Scientist: An arginine stands out among the mostly hydrophobic side chains at this site on 1-acyl-sn-glycerol-3-phosphate acyltransferase from Bacillaceae.

The target is: MLYTWLRQIAKLLIHSRFRVEVIGYDNIPRHQTFIVAANHTSYYDPILLACIINRPIHFMAKAELFQNYFCSYFLSLLHAIPVDRQSRNVIHPVRKSLRIIDNGNIFGIFPEGKRCKNEMNVAPKKGVAFFACKTKVPILPVAIKGIKKGYRTPVKIIIGAQIITDQFDTSDYATISLNVMDRIRKLRTNAD

The starting minibinder, 64 residues long, is: NQSEEDEEILMGLMMLMMVLILLIDDLENDPNRDDETIKKKRKILKKMRKIVKKMIKKVIKRMQ

Folding the sequences together gives this model.
């Protein structure tokens, strides 16, 4: 109950900043579990997704988020001890993420990574394929476009048809991840 | 149960905190940040941030 109220307050603040247009809202599964895969353009991206999807979304907390000013601020709010033990326990974050999905919760991933176009994007790209194949839940591709400076600036959130991993003839995570990236790119391009 | 409810509350509070931080940062970097309307909006958001911070601390303490 309180989560719903907090979510509505966040939505009001977001609408004061952006004019949000949602395309393909009906493609969002109402009751089944899925993985949201979206392009990453801004720190607003996870918030915009959480505003559109009426169920809680658990985003992967990666080391890159901890090194960001934004994540450092959250760590101080949580009285967090520096997490050196967690940097050595890579299996624990993966196992927790799998459990979240297996418990019927929605999981969010940004497969292209932090606007990096080199080797640093490889692991995030494969993550969407890994979790989808391991848990057998569909992938919901989402394109986010138009985030820019200003007030009441237009933003489009384009939700495509879900991707079911059983349709792939391969267990090659790189190929699956590239297919997901291509669908997101096509959604962004075609929404003009 | 209460533990799952507290986790959902914390998630909602963290979402609201993220929004407030981003909006405050946008206003502080605005070329017109000295305008009285922008200053007033910034003050309101900072007050909300302070309240949400206290709520997060209470929830974390309860979960311990």
């Amino acid at each position: 109950m309180l989560y719903t109220w907090l979510r509505q307050i966040a939505k009001l603040l977001i609408h004061s900043r952006f004019r949000v247009e949602v395309i393909g809202y009906d493609n969002i599964p109402r009751h089944q579990t899925f993985i949201v895969a979206a392009n990453h353009t801004s720190y607003y991206d996870p918030i915009l997704l959480a505003c559109i999807i009426n169920r809680p979304i658990h985003f992967m907390a990666k080391a890159e988020l901890f090194q960001n000013y934004f994540c450092s601020y959250f760590l101080s709010l949580l009285h967090a001890i520096p997490v050196d033990r967690q940097s050595r326990n890579v299996i624990h974050p993966v196992r927790k993420s799998l459990r979240i999905i297996d418990n019927g919760n929605i999981f969010g991933i940004f497969p292209e990574g932090k606007r990096c176009k080199n080797e640093m994007n490889v692991a995030p790209k494969k993550g969407v394929a890994f979790f989808a194949c391991k848990t057998k839940v569909p992938i919901l591709p989402v394109a986010i476009k138009g985030i820019k400076k200003g007030y009441r600036t237009p933003v489009k959130i384009i939700i495509g048809a879900q991707i079911i991993t059983d349709q792939f003839d391969t267990s090659d995570y790189a190929t699956i991840s590239l297919n997901v990236m291509d669908r997101i790119r096509k959604l962004r391009t075609n929404a003009d | 149960n209460q533990s799952e409810e507290d986790e959902e509350i914390l998630m909602g509070l963290m979402m609201l905190m993220m929004v407030l931080i981003l909006l405050i940062d946008d206003l502080e970097n605005d070329p017109n940040r000295d305008d009285e309307t922008i200053k007033k909006k910034r003050k309101i958001l900072k007050k909300m941030r302070k309240i949400v911070k206290k709520m997060i601390k209470k929830v974390i303490k309860r979960m311990q």

How do they meet?

Colleague: The structures, and every verdict on binding, are computed rather than measured. The binder's first helix lays methionines and aliphatic side chains against the target. Binder D26 forms a salt bridge with that arginine, R17, and a hydrogen bond to target Y44.

Scientist: True or false: V19L with D26E strengthens binding.

Colleague: True, predicted binding improves greatly, and this becomes the working design. Binder L19 keeps valine's contacts with target L13, I14 and I47 and adds A10 and Y44, while E26 preserves the links to R17 and Y44. Elsewhere, binder M15 changes partners, M14 loses target L78, and I60 gains target I81. Leucine may fill the space better, but neither replacement can take sole credit.

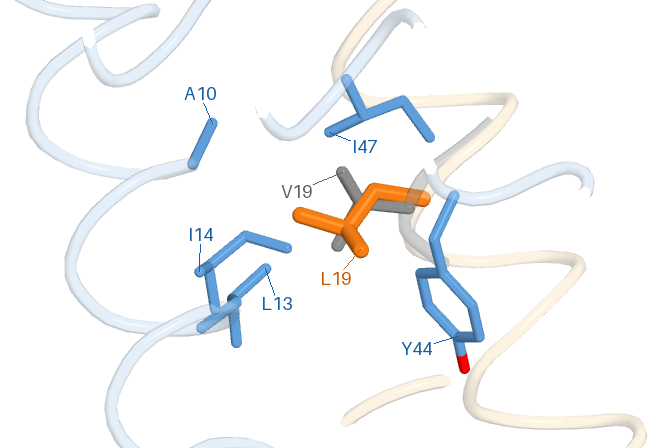
V19L beside target A10, L13, I14, Y44 and I47, with the old side chain gray, the new one orange and target residues blue. Throughout, dashed lines are the polar contacts of just the one model drawn; the description keeps to bonds found in a majority of the models.

Scientist: Does L19A compromise recognition of the target?

Colleague: Yes, predicted recognition suffers badly. Alanine reaches only target I47, giving up A10, L13, I14 and Y44. Its methyl group probably leaves a hydrophobic hollow unfilled.

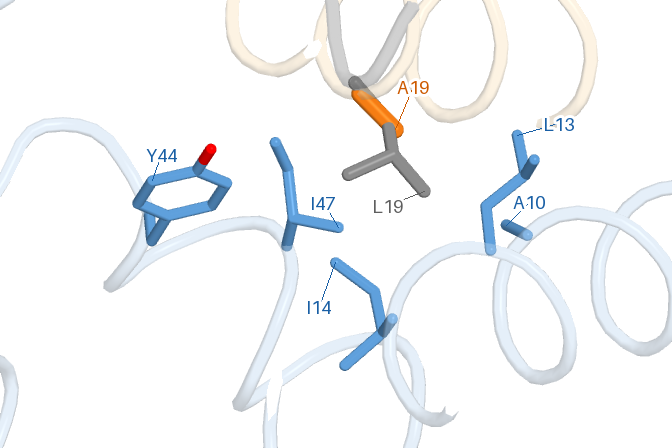
L19A beside target A10, L13, I14, Y44 and I47.

Scientist: Does L23R weaken the interaction?

Colleague: Yes, the modelled interaction is far weaker. Binder L23 rests against target L13, R17 and Y44, whereas the variant cannot be placed reliably. A positive charge near R17, in place of nonpolar packing, is a plausible cause.

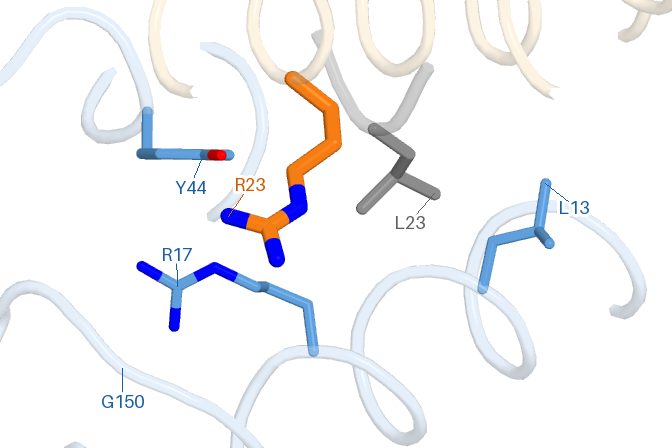
L23R with target L13, R17, Y44 and G150.

Scientist: I'm worried L19M might wreck binding. Should I be?

Colleague: Yes, binding is predicted to worsen sharply. Leucine nestles among target A10, L13, I14, Y44 and I47, but with methionine no dependable arrangement emerges. Both are hydrophobic, which suggests that leucine's branched shape matters.

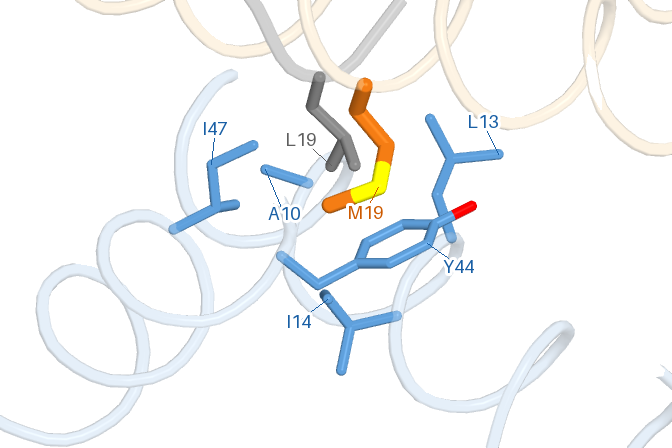
L19M among target A10, L13, I14, Y44 and I47.

Scientist: Do L13I and E26L together reduce the binder's affinity?

Colleague: Yes, computed affinity falls steeply, and the binder's placement becomes uncertain. In the working design, binder L13 touches target L6, and E26 bonds with target R17 and Y44. Leucine cannot supply that salt bridge or hydrogen bond, though L13I may share the blame.

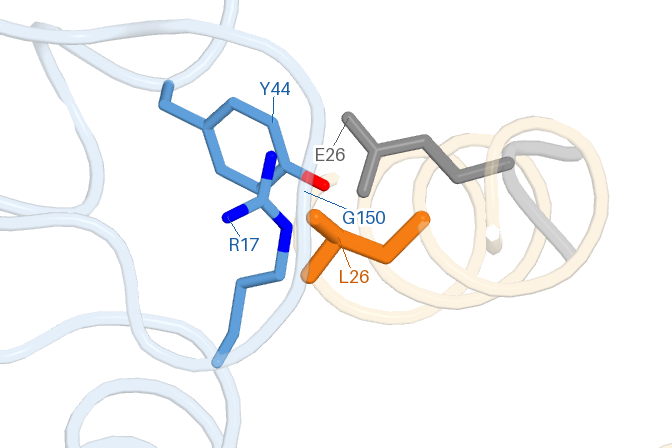
E26L with target R17, Y44 and G150, the variant overlaid on the working design's pose.

Scientist: Quick question: does Q64L make it bind better?

Colleague: No, it is expected to bind worse. The binder's terminal glutamine only grazes target R85, and leucine finds no lasting partner. The binder shifts, and its M11 picks up target Y3, but these contacts don't readily explain the decline.

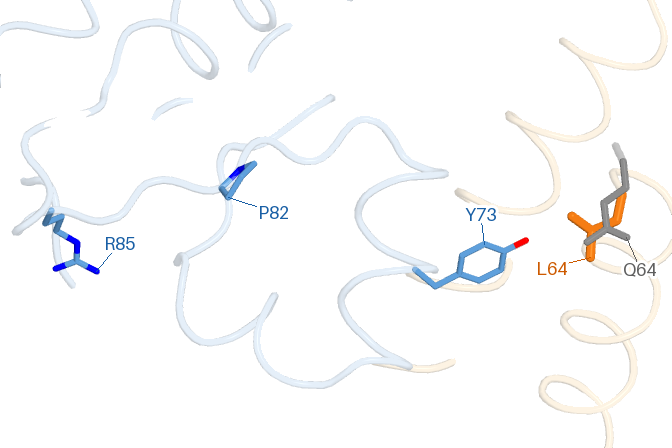
Q64L with target Y73, P82 and R85.

Scientist: True or false: L19I strengthens binding.

Colleague: False; predicted binding gets much weaker. Isoleucine retains target A10, L13, I14 and I47 but loses Y44, even as binder M15 gains target A10 and binder L16 gains target L6. Branching closer to the backbone apparently suits this pocket poorly, despite the equal size.

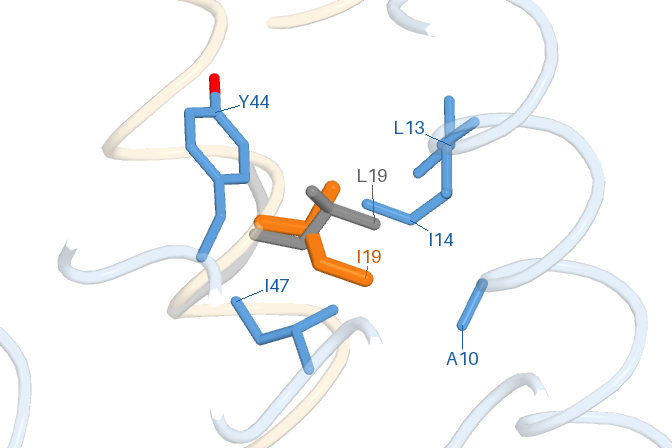
L19I beside target A10, L13, I14, Y44 and I47.

Scientist: Does M48L compromise recognition?

Colleague: No, modelled recognition is essentially unaffected. From the binder's second helix, either side chain merely brushes target I9 and L13, so little seems to be at stake. Binder M15 gains target A50, but the working design keeps M48.

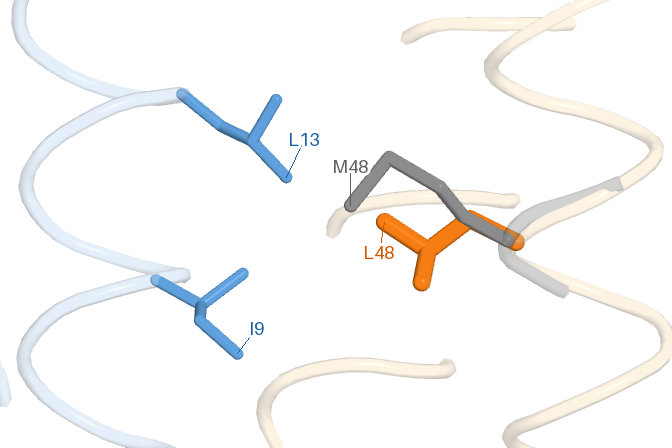
M48L near target I9 and L13.

Scientist: Does M14V with L23H weaken the interaction?

Colleague: Yes, it is predicted to weaken greatly, with no trustworthy bound structure. Beforehand, binder M14 lightly touches target F74, L77 and I81, while L23 lies against target L13, R17 and Y44. Valine is shorter and less favorable in helices, and histidine is more polar than leucine, so either could be responsible.

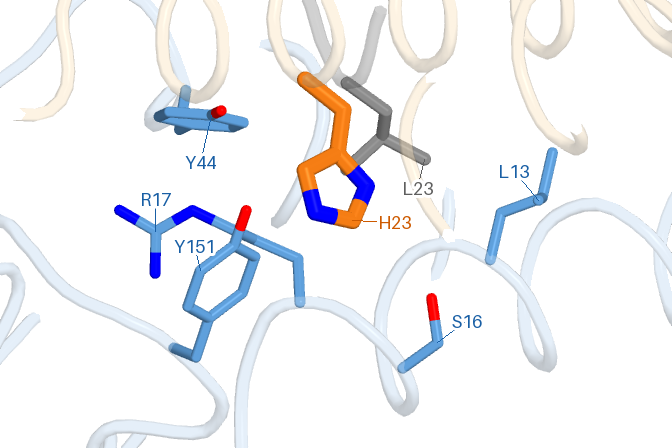
L23H with target L13, S16, R17, Y44 and Y151.

Scientist: Should I worry that L20M might wreck binding?

Colleague: Yes, predicted binding is far worse. Binder L20 only skims target L13, yet the methionine variant has no reliable placement. So light a contact doesn't explain so large a loss.

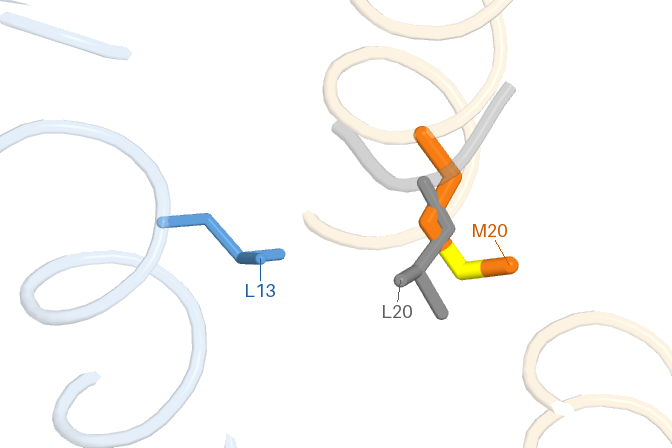
L20M beside target L13.

Scientist: Do M11W and M48V reduce affinity?

Colleague: Yes, computed affinity drops a long way. Binder M11 sits against target H58, whereas tryptophan only grazes H58, K62 and F66. Binder V48 loses methionine's faint touch on target I9 and L13, and M15 loses target R7. The bulky indole may fit poorly, but the replacements' effects can't be separated.

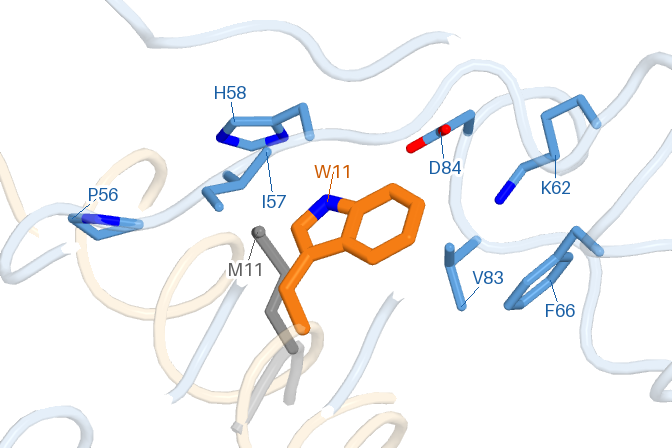
M11W with target residues including P56, I57, H58, K62 and F66.

Scientist: Does I9T make the binder bind better?

Colleague: Yes, predicted binding goes up, and T9 joins the working design. Threonine contacts target L2 as isoleucine does, and binder M14 regains target L78. A smaller, more polar residue may suit this end of the interface, though its unchanged partner leaves the reason unclear.

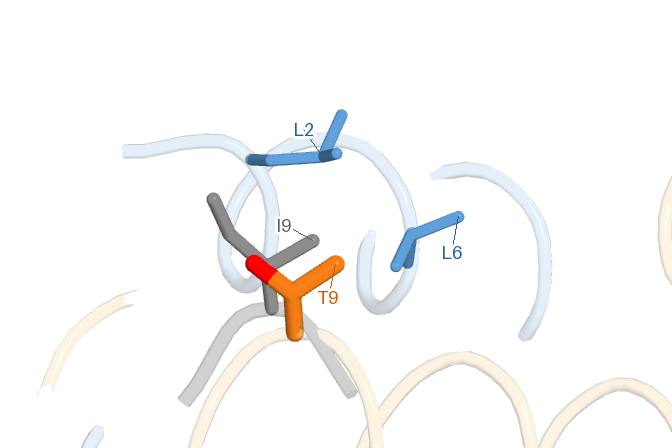
I9T beside target L2 and L6.

Scientist: True or false: L45Y strengthens binding.

Colleague: False; predicted binding is essentially unchanged, so L45 stays. Tyrosine turns a glancing contact with target L13 into real packing, and binder M48 also settles against that residue. Extra contact from the second helix seems to add little here.

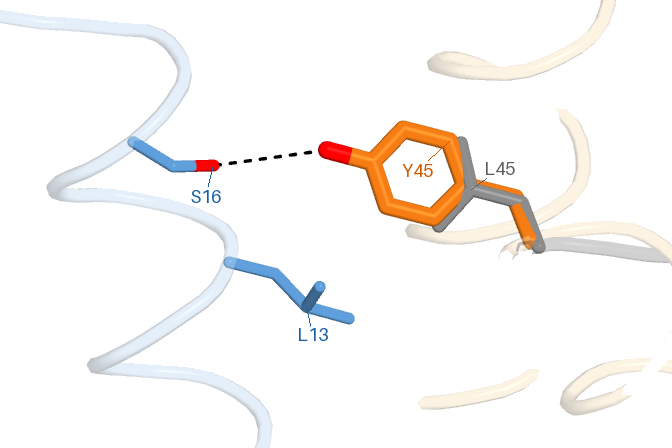
L45Y near target L13 and S16.

Scientist: Does M11Y compromise recognition?

Colleague: Yes, modelled recognition declines. Methionine lies along target P56, I57 and H58. Tyrosine keeps P56, adds target Y3 and hydrogen-bonds to the I57 backbone, while binder E8 also gains Y3. Packing against I57 and H58 disappears, however, so a flexible chain may follow this loop better than a rigid ring.

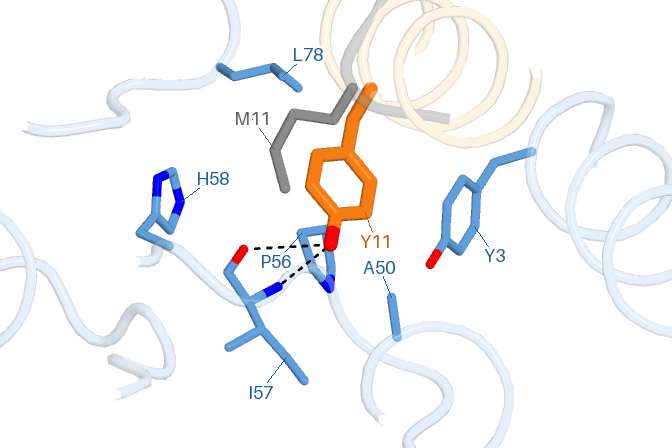
M11Y with target Y3, A50, P56, I57, H58 and L78.

Scientist: Does E7Y with E26L weaken the interaction?

Colleague: Yes, the computed interaction is much weaker, and its geometry is uncertain. Binder E7 has no persistent partner, while E26 bonds with target R17 and Y44. Both variants containing E26L fare badly, which points toward those lost polar bonds, although neither isolates it.

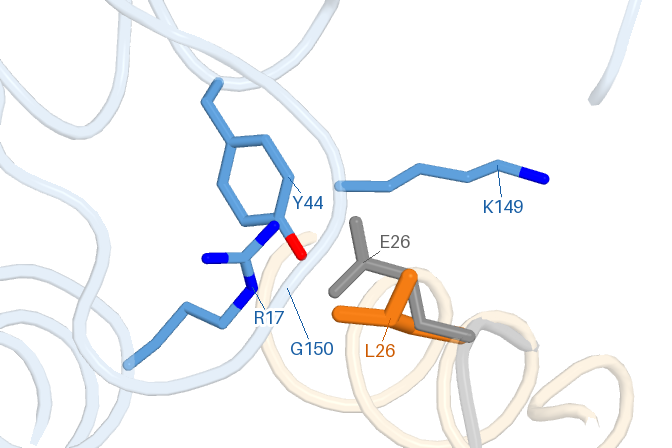
E26L with target R17, Y44, K149 and G150, the variant overlaid on the working design's pose.

Scientist: I'm worried about R42I. Might it wreck binding?

Colleague: No, it is predicted to leave binding alone. Neither side chain at this second-helix position steadily touches the target, which probably explains the indifference. The working design keeps R42.

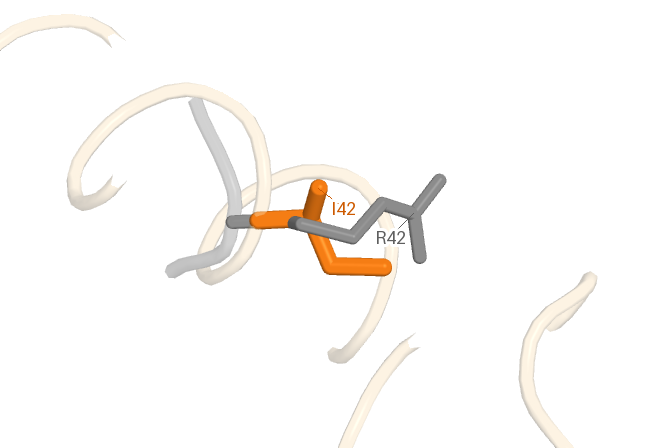
R42I, with no target residue close enough to draw.

Scientist: Do E8D and G12I reduce affinity?

Colleague: Yes, expected affinity decreases greatly, and the variant can't be positioned with confidence. Binder E8 leans on target P56, and G12 just brushes target Y3 and L6. Isoleucine might crowd the space glycine leaves, or aspartate might fall short of P56, or both.

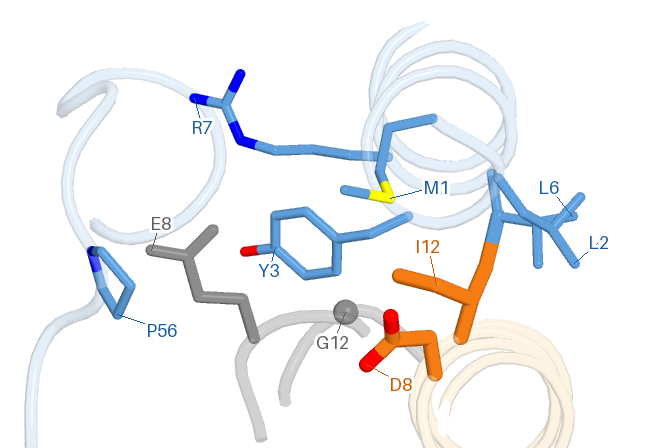
G12I and E8D with target M1, L2, Y3, L6, R7 and P56.

Scientist: Which design comes out best overall?

Colleague: The one carrying V19L, D26E and I9T. It is predicted to bind far better than the start, with a confidently modelled interface.

Its sequence is: NQSEEDEETLMGLMMLMMLLILLIDELENDPNRDDETIKKKRKILKKMRKIVKKMIKKVIKRMQ

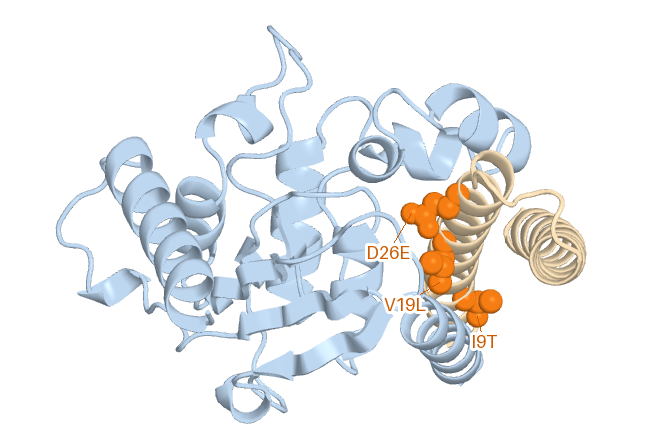
The whole final complex, with the target pale blue, the binder pale orange and side chains that differ from the start as orange spheres.

Scientist: So what does this target want from a binder?

Colleague: The predictions favor a helix with a closely fitted hydrophobic face and an acidic residue at binder position 26 to meet target R17 and Y44. They favor leucine at 19, in the pocket of target A10, L13, I14, Y44 and I47, and at 20 and 23, beside target L13. Methionine suits binder position 11, along the target's P56 to H58 loop, and threonine is preferred to isoleucine at 9. Binder M15, L16, M18, I21 and L22 extend the nonpolar face, though no variant probes them.

The predictions argue against alanine, methionine or isoleucine at binder position 19, methionine at 20, arginine at 23, tyrosine at 11 and leucine at 64. Removing the acid at 26 or adding bulk at 12 also looks risky, though only paired replacements say so. Single replacements at 42, 45 and 48 change little, so side-chain shape on the first helix deserves the most care.